# Tuning a nanobody against a STAS/SEC14 domain protein

The target is a STAS/SEC14 domain-containing protein from an unclassified Syntrophorhabdus, or possibly one domain of it. The site spans several beta strands near its N-terminus, together with neighbouring loops and helices.

Target sequence: MAFHISTVKAEGFITIIISGNMTKKDAQAIFQEIIEEVRRSKPDRVLVDLRNSKGRPGIASTYMMVRDYPINTPRVKTAIVDLEENKEFTLFYESVAVNWGYPTRCFDSIDEAEKWLRSGTTP

The binder is a nanobody, numbered sequentially along its chain rather than by an antibody scheme.

Starting sequence: QVQLQESGGGLVQAGGSLRLSCAASGTDLSNYVMGWYRQAPGKERELVAGISNGVPYRYADSVKGRFTISRDNAKNTVYLQMNSLKPEDTAVYYCAVTRWRYAGSRDNDEYWGQGTQVTVSS

Predicted starting complex, target first:
Amino acid sequence: MAFHISTVKAEGFITIIISGNMTKKDAQAIFQEIIEEVRRSKPDRVLVDLRNSKGRPGIASTYMMVRDYPINTPRVKTAIVDLEENKEFTLFYESVAVNWGYPTRCFDSIDEAEKWLRSGTTP
Amino acid sequence: QVQLQESGGGLVQAGGSLRLSCAASGTDLSNYVMGWYRQAPGKERELVAGISNGVPYRYADSVKGRFTISRDNAKNTVYLQMNSLKPEDTAVYYCAVTRWRYAGSRDNDEYWGQGTQVTVSS
């Protein structure tokens, strides 16, 4: 098995923590699992922590993955936390995701991610 | 069967320190993401601190700089070091673990300790 997921629920948002391999087809599977968890739990905000995983998809794979998200994929405010060494992936993913209408930002600091995630209007 | 046993709670004066421990049996904690939660009377349970593969993934804003979560996989134990305690920290503290799951599983198995009372007097 190439990757594992743990979901921790807290007041106001969920944290999805990923470990294992996150290359090409595994990255697609991971993001599909995240989408399904969001559909199931219907959180207001999501934090995705990638710091326990290794490998990242390349630029073409990342673009196609976001382009090919199901049309009914939820538009939930999402913070992604990763290591500085993976900034090529996170900067590109953020740009593509935002261009497709997903309210997503990437961070190398969990504290800054939480600040951003909690900012703005609570319903 | 997985069992979690908290210890280290009690009564302490404001400004003091306590160290909570959560010892696990029936499983290897390396299979879990771990957290400390607290619930004050009349309030909802909140995540105080969480730790994954040795990396803390969250501290509540109210405890940052004062509380430290850590784990010792060899002792199958997770800790919460609480410094500079305030009366507002008075609560029942729970240890909880959530299993790492494979893709395709929809449920996160989770287990909770019984809780340990922390009371901070002014």
């Amino acid at each position: 098995m190439a990757f594992h997921i743990s979901t921790v629920k807290a007041e106001g948002f969920i944290t999805i923590i990923i470990s294992g391999n996150m290359t090409k087809k595994d990255a697609q599977a991971i993001f599909q699992e995240i989408i399904e968890e969001v559909r199931r739990s219907k959180p207001d905000r999501v934090l995705v922590d990638l710091r326990n995983s290794k490998g990242r998809p390349g630029i073409a794979s990342t673009y196609m993955m976001v382009r090919d998200y199901p049309i009914n994929t939820p538009r939930v405010k999402t913070a992604i936390v990763d290591l500085e060494e993976n900034k090529e992936f996170t900067l590109f993913y953020e740009s593509v995701a935002v261009n497709w209408g997903y309210p997503t930002r990437c961070f190398d600091s969990i504290d800054e991610a939480e600040k951003w995630l909690r900012s703005g209007t609570t319903p | 069967q997985v069992q979690l046993q908290e210890s280290g709670g009690g009564l302490v004066q404001a400004g003091g320190s306590l160290r909570l421990s959560c010892a696990a049996s029936g499983t290897d904690l390396s299979n879990y993401v771990m957290g400390w939660y607290r619930q004050a009377p009349g309030k909802e349970r909140e995540l105080v601190a969480g730790i994954s593969n040795g990396v803390p993934y969250r501290y509540a804003d109210s405890v940052k700089g004062r509380f430290t979560i850590s784990r010792d996989n060899a002792k199958n134990t997770v800790y919460l070091q609480m410094n500079s305690l305030k009366p507002e920290d008075t609560a029942v503290y729970y240890c909880a673990v959530t299993r790492w799951r494979y893709a395709g599983s929809r449920d996160n198995d989770e287990y909770w300790g019984q809780g340990t009372q922390v009371t901070v007097s002014s």

All structures and outcomes here come from comparing computed models of the complex, not from measurement. Each variant is built on and judged against the baseline, the best design so far. The starting nanobody has no reliably predicted position on the target.

## 1. What do R106G and N108Q do in CDR3?

Result: Predicted binding is essentially unchanged, and the baseline stays. Removing a positive side chain and lengthening an amide leave the nanobody's placement uncertain, so there are no dependable contacts to compare.

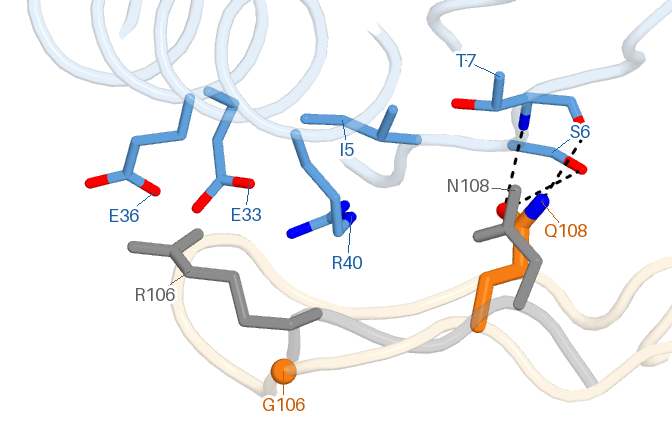
R106G and N108Q near target I5, E33 and R40, with old side chains gray, new ones orange and target residues blue. These views use one predicted model apiece and draw its polar contacts as dashes; only those that persist from model to model count as bonds in the text.

## 2. How does P56W in CDR2 fare with W100N in CDR3?

Result: The pair is predicted to impair binding and is dropped. One loop trades a rigid proline for a bulky ring, while the other gives up a large nonpolar surface. Neither design docks convincingly, so contacts cannot say which change matters.

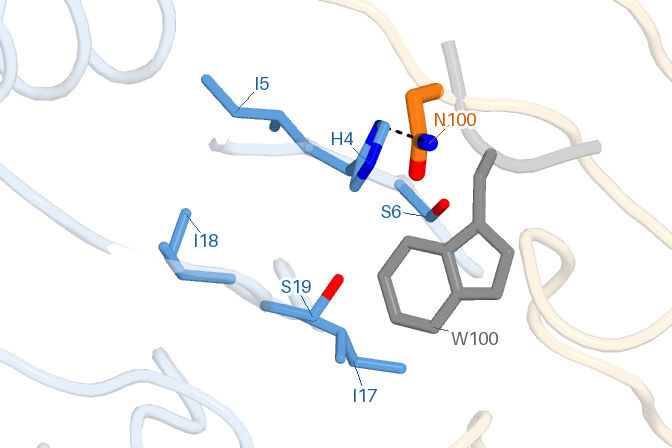
W100N beside target H4, I5, S6 and I17.

## 3. What follows from Y57N and R58Y in CDR2?

Result: This variant is a poorer predicted binder and is set aside. The tyrosine effectively moves one place along, leaving a small amide behind and displacing a positive charge. The binding position remains unresolved.

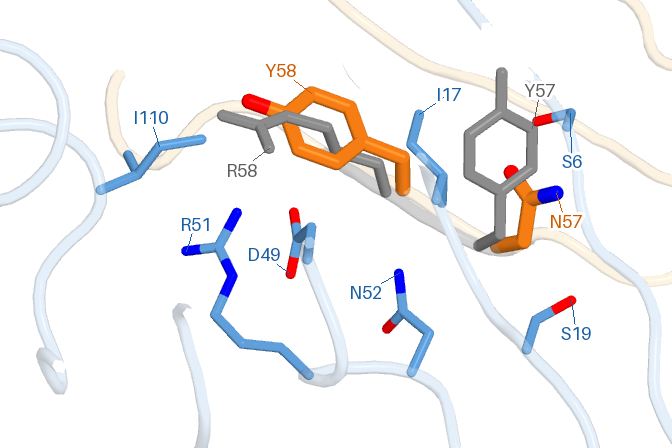
Y57N and R58Y near target I17, R51 and I110, with the old binder laid onto the new pose.

## 4. Does T98R suit CDR3?

Result: The nanobody is expected to be a weaker binder, so T98 stays. A long, charged side chain replaces a short polar one, but without a trustworthy pose the cause is unclear.

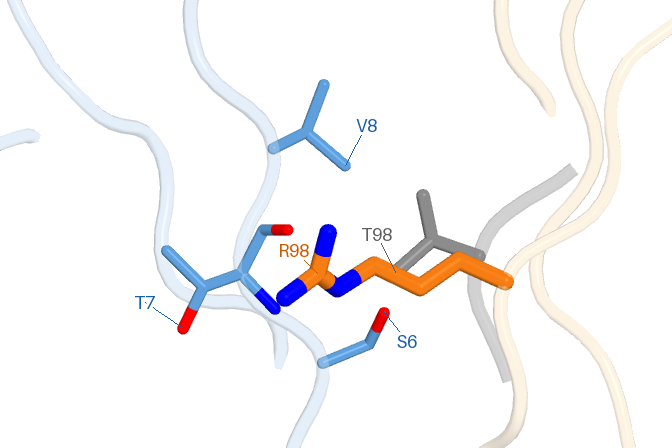
T98R beside target S6, T7 and V8.

## 5. What about T98I at the same position?

Result: Isoleucine is also predicted to impair binding and is not kept. It preserves threonine's branched shape while removing the hydroxyl. Again, the model offers no firm contacts to explain the outcome.

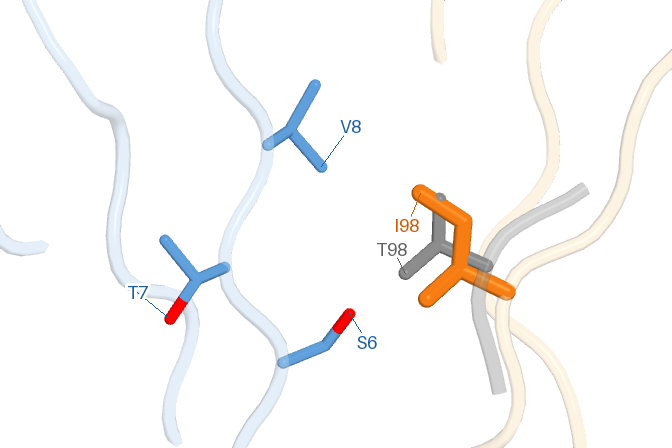
T98I beside target S6, T7 and V8.

## 6. How does R101K affect CDR3?

Result: The lysine variant is a poorer predicted binder, and R101 remains. Both residues are positive, so arginine's broader hydrogen-bonding group may matter, though neither design is placed well enough to confirm this.

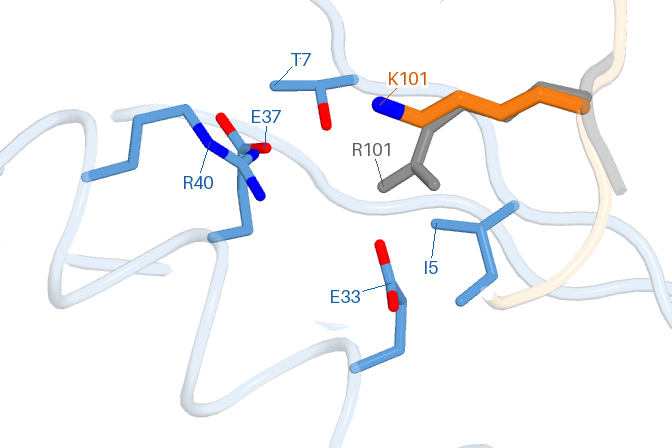
R101K near target I5, E33 and E37.

## 7. What happens with V55I and R58Y in CDR2?

Result: The pair is predicted to improve binding greatly and becomes the baseline. The nanobody now takes a well-defined position. Its I55 lies against target R51, while its Y58 rests on target A10, F13 and E114 and hydrogen bonds to R118.

Tyrosine plausibly suits this patch because its ring covers nonpolar surface without bringing a positive charge toward R118. However, R58Y was also part of the poorer variant 3, and V55I is never tested alone, so the credit belongs to the pair.

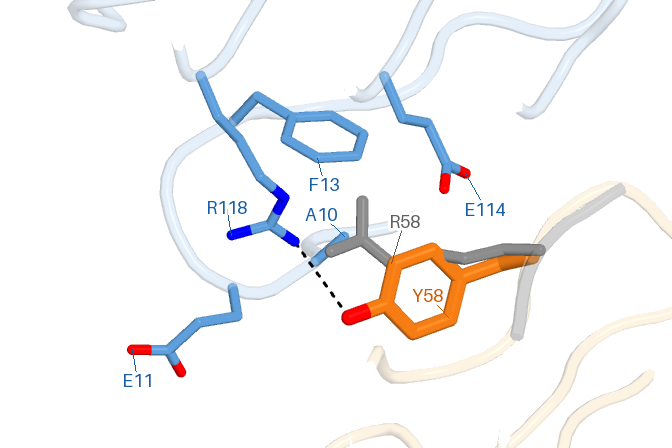
R58Y among target A10, F13, E114 and R118.

## 8. What comes of Y57L in CDR2 and G104Y in CDR3?

Result: This variant is expected to be a much weaker binder and is discarded. In the baseline, binder Y57 covers target V8 and I17, and the backbone of binder G104 hydrogen bonds to target E33. The variant loses its defined pose. Leucine may cover the strands less well, tyrosine may crowd the helix, or both.

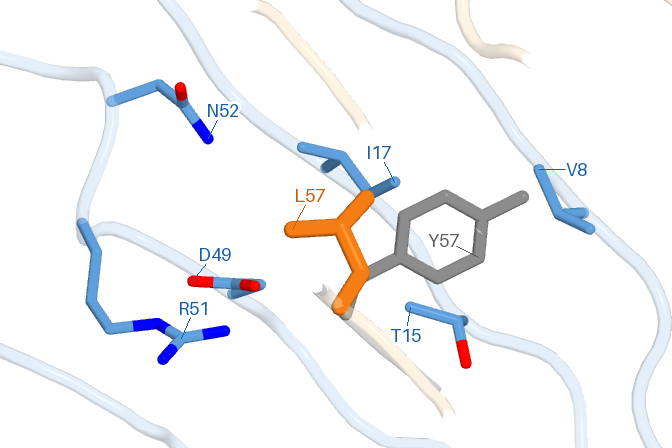
Y57L near target V8, I17 and R51, with the variant laid onto the earlier design's pose.

## 9. How do T98I and Y102T work together in CDR3?

Result: They give a better predicted binder, which becomes the baseline. Binder T98 only grazed target S6 and T7, whereas I98 settles against V8, a natural nonpolar partner. Binder position 102 stays peripheral, brushing target F3 and H4 before and also M1 afterward. Binder Y58 loses its packing against target E114.

T98I alone was unfavorable in variant 5, so any benefit seems to depend on the reshaped CDR2 or on Y102T.

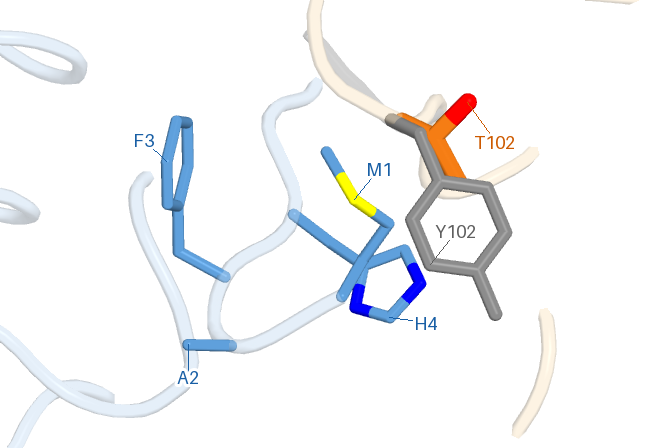
Y102T beside target M1, F3 and H4.

## 10. What does S52A do in CDR2?

Result: This single substitution is predicted to improve binding and is carried forward. The binder's serine hydrogen bonded to target N52, while the alanine sits against target I17. A small nonpolar contact appears to be worth more here than the hydrogen bond, perhaps because a hydroxyl is costly to bury beside isoleucine.

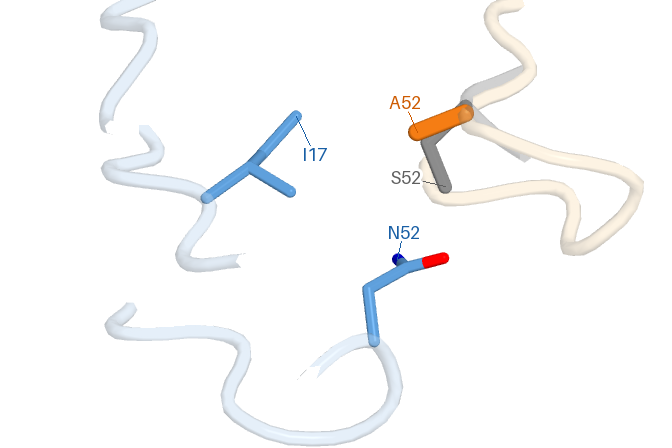
S52A near target I17 and N52.

## 11. How does I55F in CDR2 combine with W100F in CDR3?

Result: The combination is a far poorer predicted binder and is not retained. Binder F55 keeps isoleucine's contact with target R51 and adds L83. Binder W100 spanned target H4, I5, S6, I17, I18 and S19, and the smaller F100 reaches all but I18.

Elsewhere, binder R101 loses its salt bridge to target E37, although a like-charge pairing between binder D61 and target E114 also disappears. The new rings may shift the fit, but their effects cannot be separated.

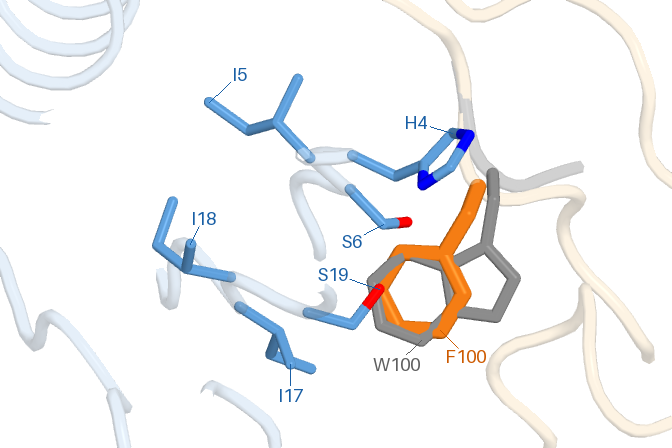
W100F against target H4, I5, S6, I17, I18 and S19.

## 12. What is the effect of Y57F and Y59H in CDR2?

Result: Together they are predicted to impair binding severely, and the baseline stands. Binder Y57 lay across target V8 and I17, while binder Y59 only skimmed target E114. The variant can no longer be placed reliably. Phenylalanine retains the ring, so the missing hydroxyl may matter, but the histidine could equally be responsible.

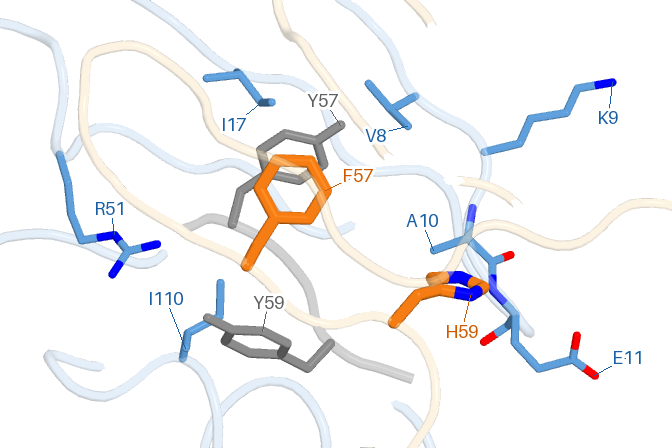
Y57F and Y59H near target V8, A10 and I17, with the variant laid onto the earlier design's pose.

## 13. Where does W100L leave CDR3?

Result: The nanobody is expected to be a far weaker binder, so W100 stays. Tryptophan's broad footprint on target H4 to S6 and I17 to S19 gives way to an uncertain pose. Leucine is nonpolar too, which suggests that size and flatness are needed to bridge these strands. That also fits the losses in the paired variants carrying asparagine or phenylalanine here.

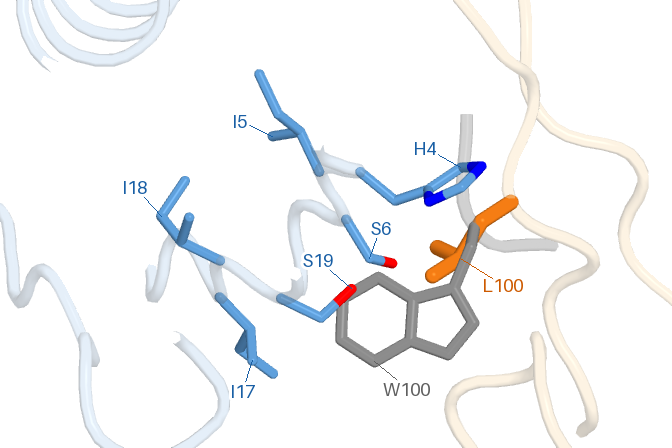
W100L near target H4, S6, I17 and S19, with the variant laid onto the earlier design's pose.

## 14. What do R99Y and T102D bring to CDR3?

Result: Predicted binding is much weaker, and both substitutions are dropped. Binder R99 made only glancing contact with target I5 and S6, as did binder T102 with F3 and H4, yet the variant has no settled position. Those light contacts do not explain the loss. One possibility is that a more negative loop is less suited to target E33 and E37.

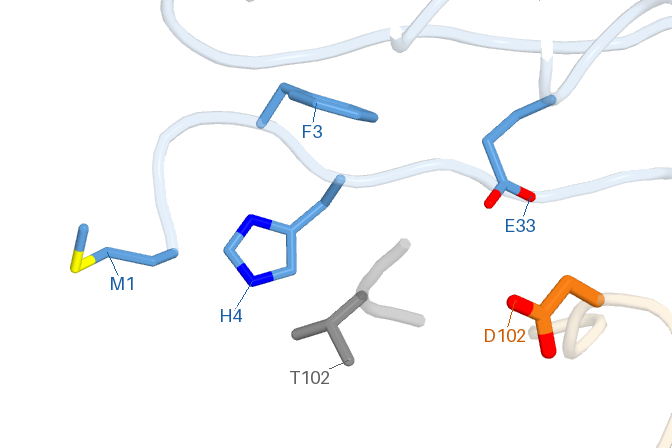
T102D near target F3, H4 and E33, with the variant laid onto the earlier design's pose.

## 15. How do V33N in CDR1 and G104S in CDR3 play out?

Result: This is a much poorer predicted binder, leaving the baseline in place. Binder V33 nestled against target S6 and I17, and binder G104 offered a backbone hydrogen bond to target E33. The docking now becomes uncertain. Asparagine may be too polar beside I17, and any side chain at 104 may disturb the loop, consistent with variant 8.

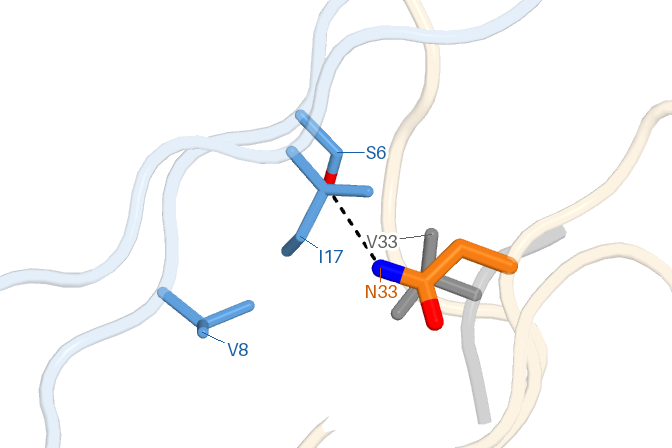
V33N near target S6, V8 and I17.

## 16. What changes with M34S in CDR1 and G54E in CDR2?

Result: The pair is predicted to improve binding and becomes the baseline. Neither position holds a steady target contact before or after. Elsewhere, binder N53 gains a hydrogen bond to target N52, binder I98 regains a contact with target V8 that had lapsed, and binder V33 leaves target I17. The effect is probably indirect, through the shape of the loops.

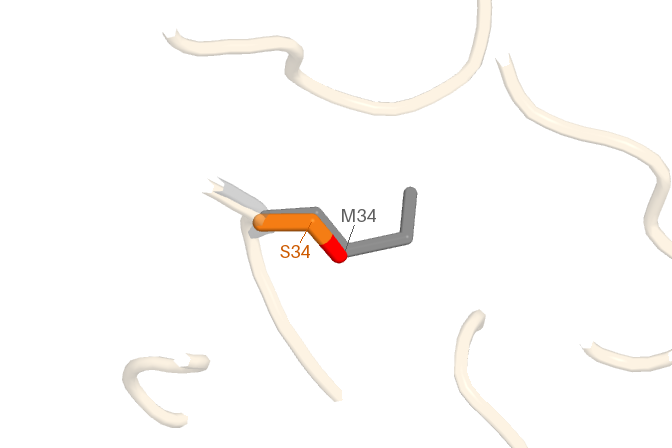
M34S, with no target residue close enough to be drawn.

## The resulting design

The best design overall is variant 16, carrying M34S, S52A, G54E, V55I, R58Y, T98I and Y102T. It has a confidently modelled interface and is expected to be a much stronger binder than the starting nanobody.

Final sequence: QVQLQESGGGLVQAGGSLRLSCAASGTDLSNYVSGWYRQAPGKERELVAGIANEIPYYYADSVKGRFTISRDNAKNTVYLQMNSLKPEDTAVYYCAVIRWRTAGSRDNDEYWGQGTQVTVSS

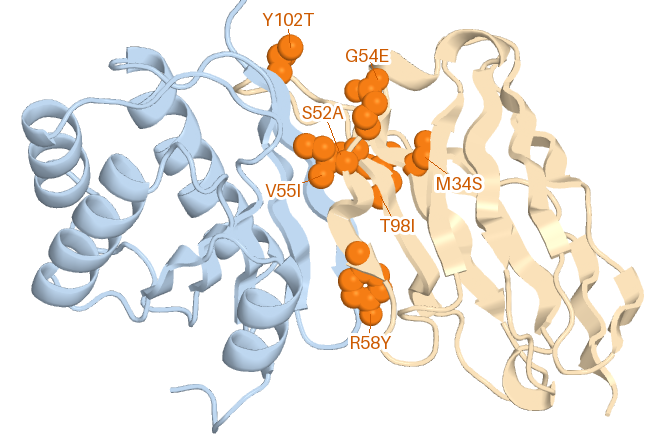
The whole final complex, with the target pale blue, the binder pale orange and side chains that differ from the start as orange spheres.

## What this target wants from a binder

The predictions favor broad aromatic and compact nonpolar side chains across the target's strands. Binder W100 has the clearest support, bridging target H4 to S6 and I17 to S19. Binder Y57 covers target V8 and I17, and Y58 covers A10 and F13. Around them, binder A52 meets target I17, I55 meets R51, I98 meets V8 and V33 meets S6.

At the edges, the models favor complementary charges and backbone hydrogen bonds. Binder R101 pairs its backbone with target I5 and forms salt bridges to E33 and E37, while binder G104 also bonds to E33. In the framework, binder K64 pairs with target D111 and E114, and D61 with R118. Some like charges remain close: binder R101 and R106 near target R40, and binder D61 near target E114.

The predictions argue against shrinking binder W100, swapping R101 for lysine or restoring serine at 52. More tentatively, since the evidence comes only from paired substitutions, they discourage replacing binder Y57, adding a side chain at 104, making 33 polar or making CDR3 more negative.